# Single replacements in a nanobody against a bacterial PTS IIA subunit

The target is subunit IIA of a bacterial PTS sugar transporter.

Target sequence: MTLAEILNEDVIEVALKAKNKEEVLVEMVDLLKKGGKIKDKEEILRVVKSREELMSTAIGNGIAIPHGRSNCIDKVVAAFGKSEEGIEDFSSSDKKPVYLIFLLVVPEDNSGVNVKVLARISRLLKHNYFRELLIKTKTSQEVLSLIKKEEAKHL

Starting nanobody, numbered sequentially along the chain: EVQLQESGGGLVQAGGSLRLSCAASGSISNYDAAGWYRQAPGKQREVVAVIFFFGLTMYVDSVKGRFTISRDNAKNTVYLQMNSLKPEDTAVYYCNVLRGFGPDGEEWGKGTLVTVSS

Structure prediction before any mutation:
């Protein structure tokens, strides 16, 4: 399962309006709902917030990967968002603002499918070159094209 | 190709602690994720804890607050500290690493048995 298979233009926002962590989580979950990926945005927001409260999902280098598990979905869903101004209250260990956000929600199961999806996001984002390309995107289609191209290099 | 060897399993009384180690034959700093899975008799293998390349960790709900995953890249070793053990934690514990999407992108250890007596 690739990110290109679970993302589409409807769950990609290149200019998030949110100005803080709470607003980012709300806007990203709303993006999933508007894209037809979830039905119960309040439950999804709850599980994502609950995970974020345990320990920040900001991983440095301007990236956060908010995520959660829920019985309300039957397949992996994801959204991508970019903040042009940066979000400062994610409490990243490197103290940099967060500009790139991948929201991931997975069905409740113990098979480890969420591990593989999180590992794919991690692999793509560990390269500074790719992060810089994502920062420069202006459309959701550009984001999808970049993700498809980068994943294909590793198949 | 890397080989994984688990150690640290054994018999322990409920409430006790064990530390599992997974030694890799090569560098683990290149892996996207490393972690522990477990399989109890008659059940499917389930994820227990994972540590990702950049330090993010993930735990199954039943072990949160009791188990801690960590790694030592200099020793090419992943650890699972298991505290406040319960009989339902009894299982064979397997080390797992992920790298790449290719056919050899996932490696498993042979497993180590943990038995928690009441």

All structures and effects here are computed by modelling and comparing complexes, and none is measured.

## Step 1: Met58Ile

The binder's Met58, in CDR2, rests against Asn114 and Val115 on a target helix. What does a shorter, branched side chain do here?

Result: The replacement is predicted to be advantageous, and this design becomes the parent. Ile58 keeps the contact with Val115 and lets go of Asn114. Isoleucine is less flexible than methionine and may settle more readily against a nonpolar surface.

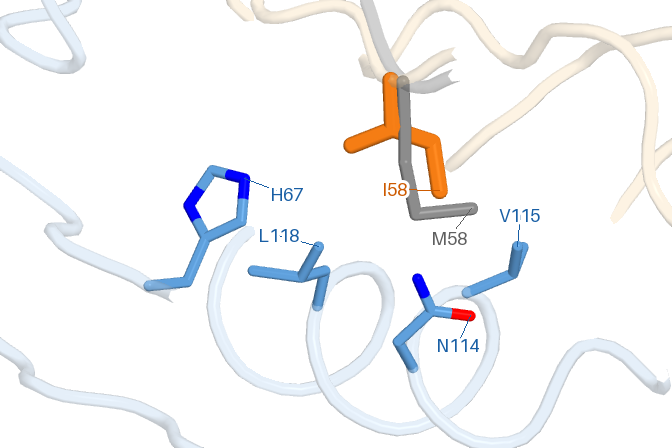
Met58Ile near the target's His67, Asn114, Val115 and Leu118, with the old side chain gray, the new one orange and target residues blue. These views use one predicted model apiece and draw its polar contacts as dashes; the discussion ignores those that don't recur across predictions.

## Step 2: Leu56Gly

Leu56, also in CDR2, touches the target's loop residues Thr57 and Ile59 and its strand residue His67. What happens without this side chain?

Result: Predicted affinity falls sharply, so leucine stays. Gly56 has no stable contact, and the binder also loses a backbone hydrogen bond to target Arg51 and a contact with Leu54. New contacts with Ser122 and Arg123 do not compensate. The leucine probably both fills space and steadies CDR2.

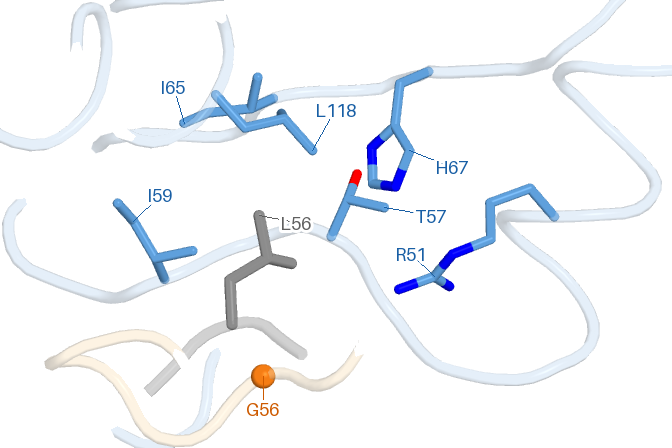
Leu56Gly with the target's Arg51, Thr57, Ile59, Ile65, His67 and Leu118.

## Step 3: Phe54Ile

Phe54 of CDR2 lies between the target's Ile59 and the helix carrying Ser122, Leu125 and Lys126. How does an aliphatic side chain compare with the ring?

Result: The calculation favors isoleucine, which joins Ile58 in the new parent. Ile54 still touches Ile59, Ser122 and Lys126 and adds a backbone hydrogen bond to Ser122. The binder's Leu56 now reaches target Ile65 and Leu118, although the framework loses its hold on Asn110. A smaller hydrophobic group may let CDR2 sit closer.

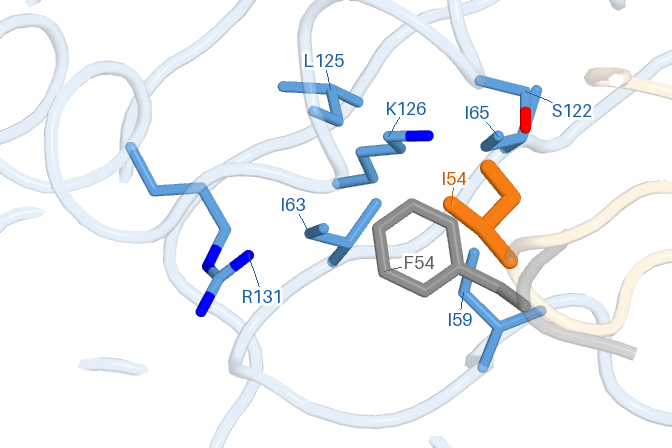
Phe54Ile among target residues including Ile59, Ser122, Leu125 and Lys126.

## Step 4: Ile54Ser

The binder's Ile54 contacts target Ile59, Ser122 and Lys126. What if it becomes small and polar?

Result: By the model, this design is far less likely to bind, and the parent stands. Ser54 touches Ile59 and hydrogen-bonds to Ser122, but it no longer reaches Lys126, and the binder's Leu56 parts from target Ile65. A hydroxyl seems a poor substitute for nonpolar bulk at this site.

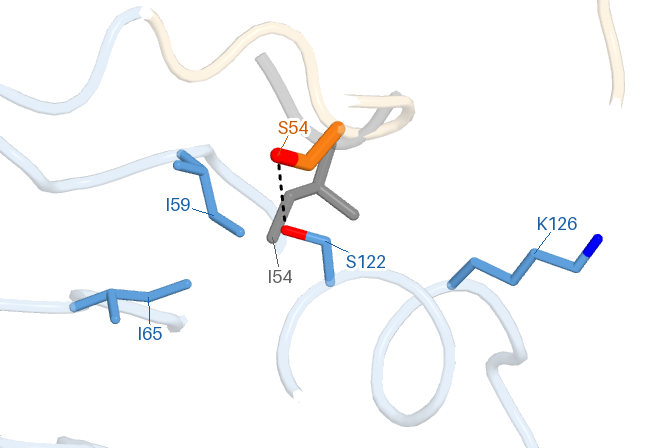
Ile54Ser with the target's Ile59, Ile65, Ser122 and Lys126.

## Step 5: Gly100Ala

Gly100, in CDR3, makes a backbone hydrogen bond to the target's Arg120. Does adding a methyl group matter?

Result: Alanine is predicted to be tolerated, with no clear gain, and is not carried forward. Ala100 keeps the bond and nestles against target Ala119 and Arg120, while the binder's Asp32 and Leu98 lose touch with Ala119. The methyl may simply trade one contact for another.

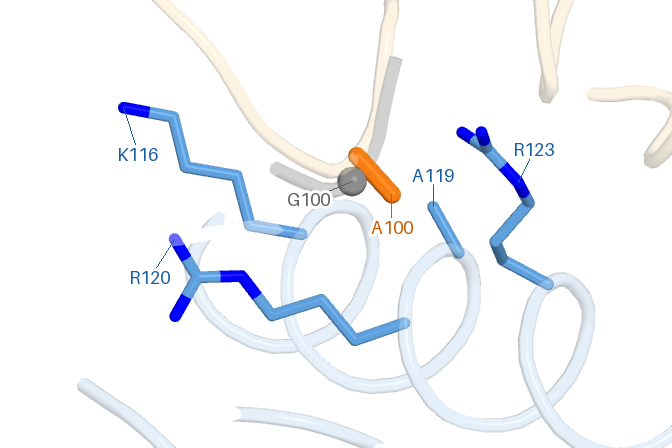
Gly100Ala beside the target's Lys116, Ala119, Arg120 and Arg123.

## Step 6: Phe52Tyr

Phe52 of CDR2 lies on the helical face formed by the target's Val115, Leu118, Ala119 and Ser122. What does a hydroxyl on the ring do?

Result: The predicted effect is negative, so phenylalanine remains. Tyr52 keeps those contacts and even hydrogen-bonds to the backbone of Val115, though the binder's Leu56 loses target Ile65. Burying a hydroxyl on this mostly nonpolar face may cost more than the new bond returns.

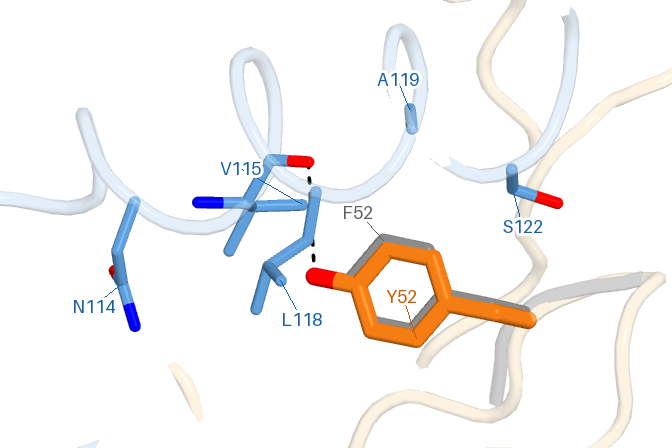
Phe52Tyr with the target's Asn114, Val115, Leu118, Ala119 and Ser122.

## Step 7: Phe52Val

The same binder ring spans the target helix from Val115 to Ser122. How does a compact hydrophobic residue fare in its place?

Result: Valine is predicted to be severely damaging and is dropped. The model can no longer place the nanobody with confidence, so there are no reliable contacts to describe. Together with the tyrosine result, this suggests that the site needs a side chain that is both large and nonpolar.

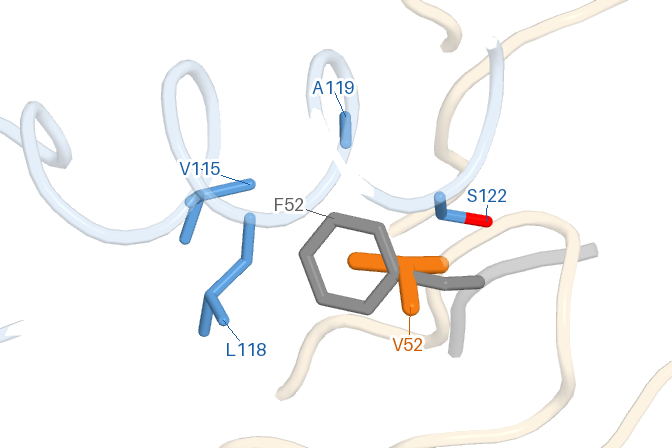
Phe52Val with the target's Val115, Leu118, Ala119 and Ser122.

## Step 8: Val50Ala

Val50, at the start of CDR2, leans on the target's Val115. What follows from trimming it to a methyl group?

Result: Predicted affinity rises, and Ala50 enters the parent alongside Ile54 and Ile58. Alanine still touches Val115, and the framework residues Glu46 and Val47 regain their hydrogen bonds to target Asn110. Some contacts with Ala119, Ser122 and Lys126 disappear. Less bulk may allow the framework to approach the Asn110 loop.

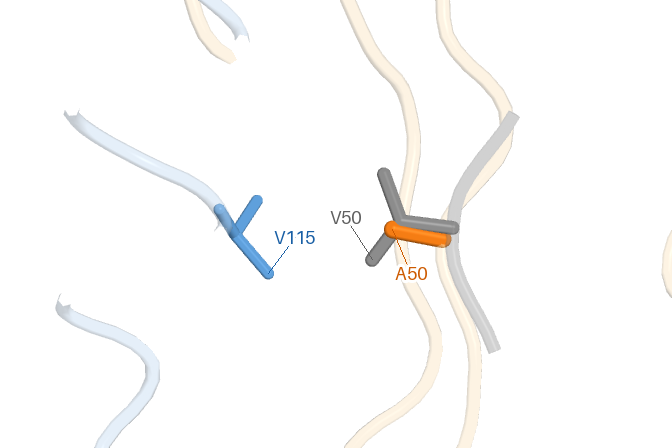
Val50Ala next to the target's Val115.

## Step 9: Arg99Lys

Arg99 of CDR3 presses against the target's Arg123, bringing like charges close. Does lysine behave differently?

Result: Predicted affinity is essentially unchanged, and the parent keeps arginine. Lys99 only grazes Arg123, and the binder's Phe101 loses its backbone hydrogen bond to that residue. Any relief from repulsion may be offset by the lost contacts.

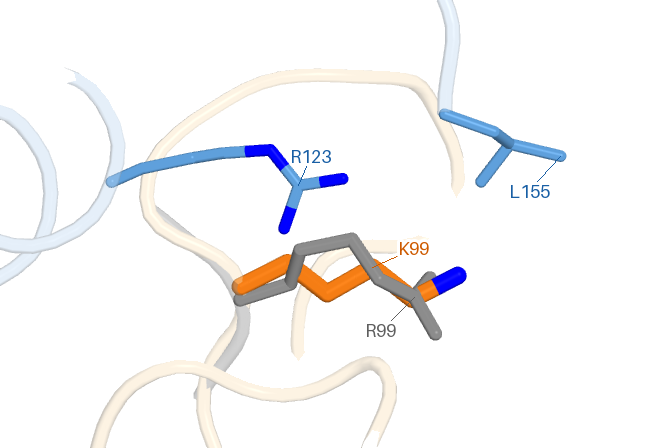
Arg99Lys with the target's Arg123 and Leu155.

## Step 10: Ile58Gly

In the current parent, the binder's Ile58 sits against target Leu118. What is the effect of removing its side chain?

Result: The calculation strongly disfavors glycine, so isoleucine stays. Gly58 makes no lasting contact, and the binder's Ile54 and Leu98 lose target Leu125 and Ala119, respectively. A new salt bridge from binder Glu106 to target Lys116 does not make up for it. Methionine and isoleucine both cover part of this helix, whereas glycine probably leaves a gap.

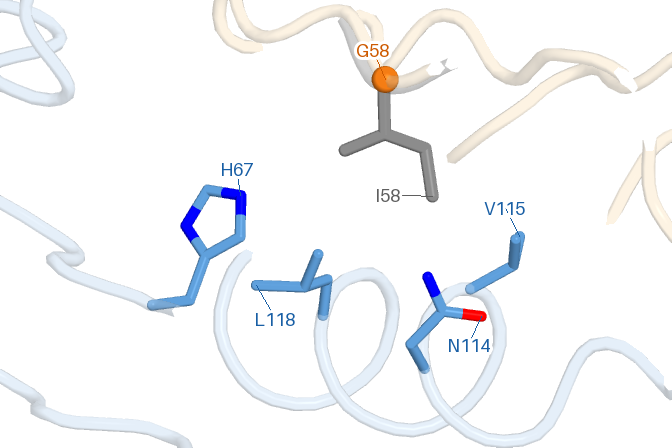
Ile58Gly with the target's His67, Asn114, Val115 and Leu118.

## Step 11: Gly102Glu

Gly102, in CDR3, only brushes the target's His154. What does an acidic side chain do there?

Result: The predicted effect is neutral, and the replacement is not kept. Glu102 finds no consistent partner, probably because it faces solvent. The binder's Leu98 loses target Val115 and Lys116, at no evident net cost.

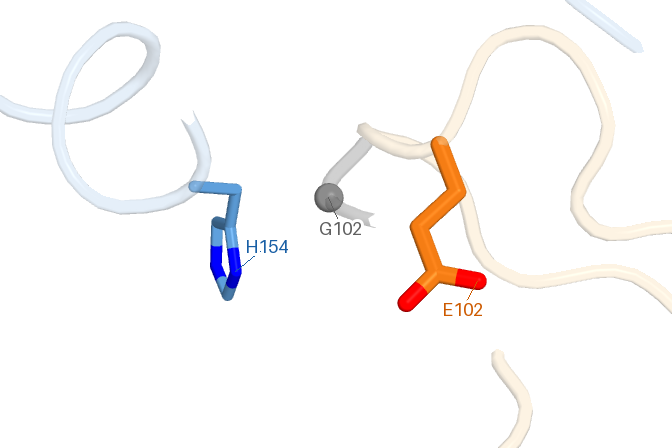
Gly102Glu near the target's His154.

## Step 12: Phe101Trp

Phe101 of CDR3 lies among the target's Arg120, Arg123, Leu124, Glu151 and His154, and makes a backbone hydrogen bond to Arg123. How does a larger ring compare?

Result: Tryptophan is predicted to be tolerated but no better, leaving the parent as it is. Trp101 keeps most of these neighbors, swaps His154 for Glu150 and hydrogen-bonds to the backbone of Lys153. Meanwhile, the salt bridge from binder Asp32 to target Arg123 is lost. The site appears to accept either ring, with gains and losses balancing.

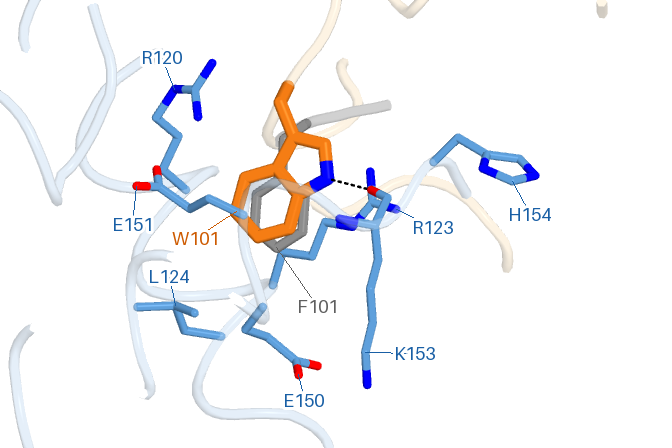
Phe101Trp among target residues including Arg120, Arg123, Leu124, Glu151 and Lys153.

## Step 13: Ile54Lys

The binder's Ile54 now touches target Ile59, Ser122 and Leu125. What happens with a long, positively charged side chain?

Result: By the model, the lysine design is less likely to bind, and it is set aside. Lys54 retains only Ile59, and the binder's Leu56 loses target His67. A charge probably suits this hydrophobic spot poorly, especially near the target's Lys126. Lysine's carbon chain may explain why the predicted loss is milder than serine's was.

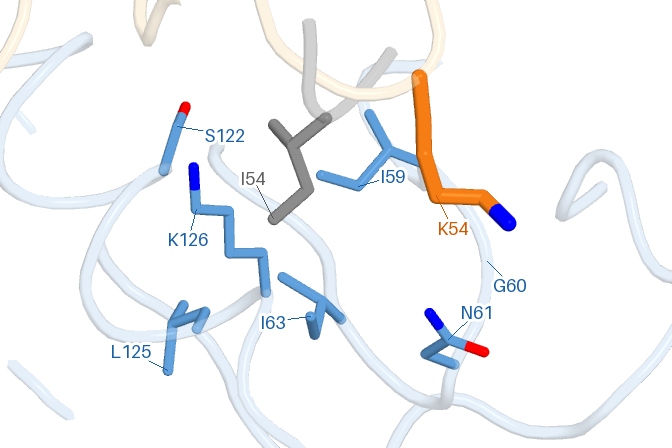
Ile54Lys among target residues including Ile59, Ser122, Leu125 and Lys126.

## Step 14: Thr57Asp

The binder's Thr57, in CDR2, hydrogen-bonds through its backbone to the target's Arg51. Does a negative charge change anything?

Result: Predicted affinity holds level, and threonine is retained. Asp57 makes the same backbone bond and forms no salt bridge. The side chain seems to matter little when the main chain supplies the contact.

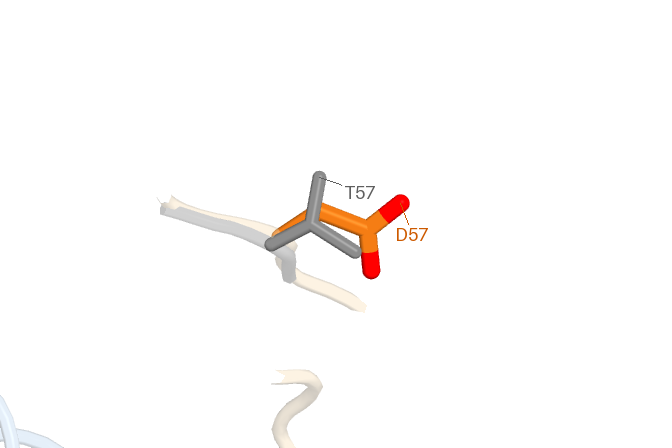
Thr57Asp, with no target residue close enough to be drawn.

## Step 15: Asp32Tyr

Asp32, in CDR1, rests against the target's Arg123 and forms salt bridges with both Arg123 and Lys126. How does an uncharged aromatic residue do instead?

Result: The replacement is predicted to be damaging, so aspartate stays. Tyr32 still touches Arg123, but the salt bridges are gone, and new CDR2 contacts with target Ser122 and Lys126 do not offset the loss. This basic patch probably prefers an opposite charge.

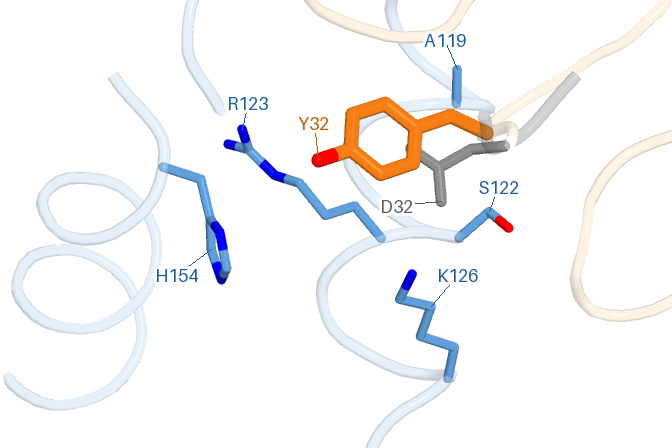
Asp32Tyr with the target's Ala119, Ser122, Arg123, Lys126 and His154.

## What this target wants from a binder

The best design is the parent from step 8, Val50Ala/Phe54Ile/Met58Ile. It has a confidently modelled interface and is predicted to be far more likely to bind than the starting nanobody.

Final sequence: EVQLQESGGGLVQAGGSLRLSCAASGSISNYDAAGWYRQAPGKQREVVAAIFFIGLTIYVDSVKGRFTISRDNAKNTVYLQMNSLKPEDTAVYYCNVLRGFGPDGEEWGKGTLVTVSS

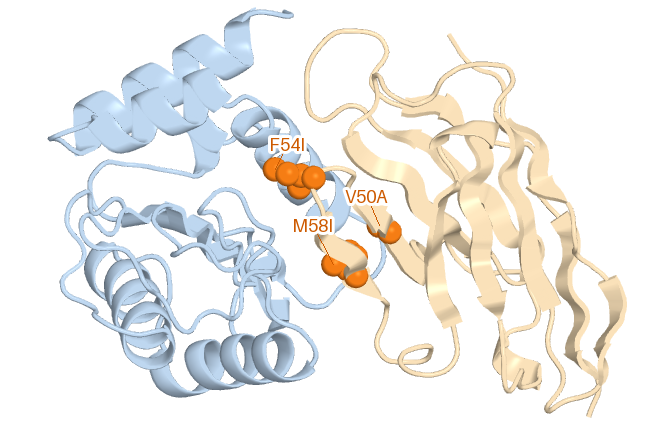
The whole final complex, with the target pale blue, the binder pale orange and the side chains that differ from the start as orange spheres.

The predictions favor a hydrophobic CDR2 fitted against the target's Val115 to Leu125 helix and its Ile59 loop. On the binder, that means phenylalanine at 52, leucine at 56, and isoleucine at 54 and 58. Position 50 does better with alanine than valine, perhaps because this lets the framework reach target Asn110. In CDR1, the calculation favors aspartate at 32, facing target Arg123 and Lys126.

CDR3 appears more permissive. Either phenylalanine or tryptophan serves at binder position 101, and the replacements tried at 99, 100 and 102 make little predicted difference, as does aspartate at 57 in CDR2.

The largest predicted losses come from stripping nonpolar bulk from binder positions 52, 54, 56 or 58. The model also disfavors a ring hydroxyl at 52, a positive charge at 54 and tyrosine in place of the acid at 32. On this surface, a well-fitted hydrophobic side chain appears to be worth more than an added hydrogen bond.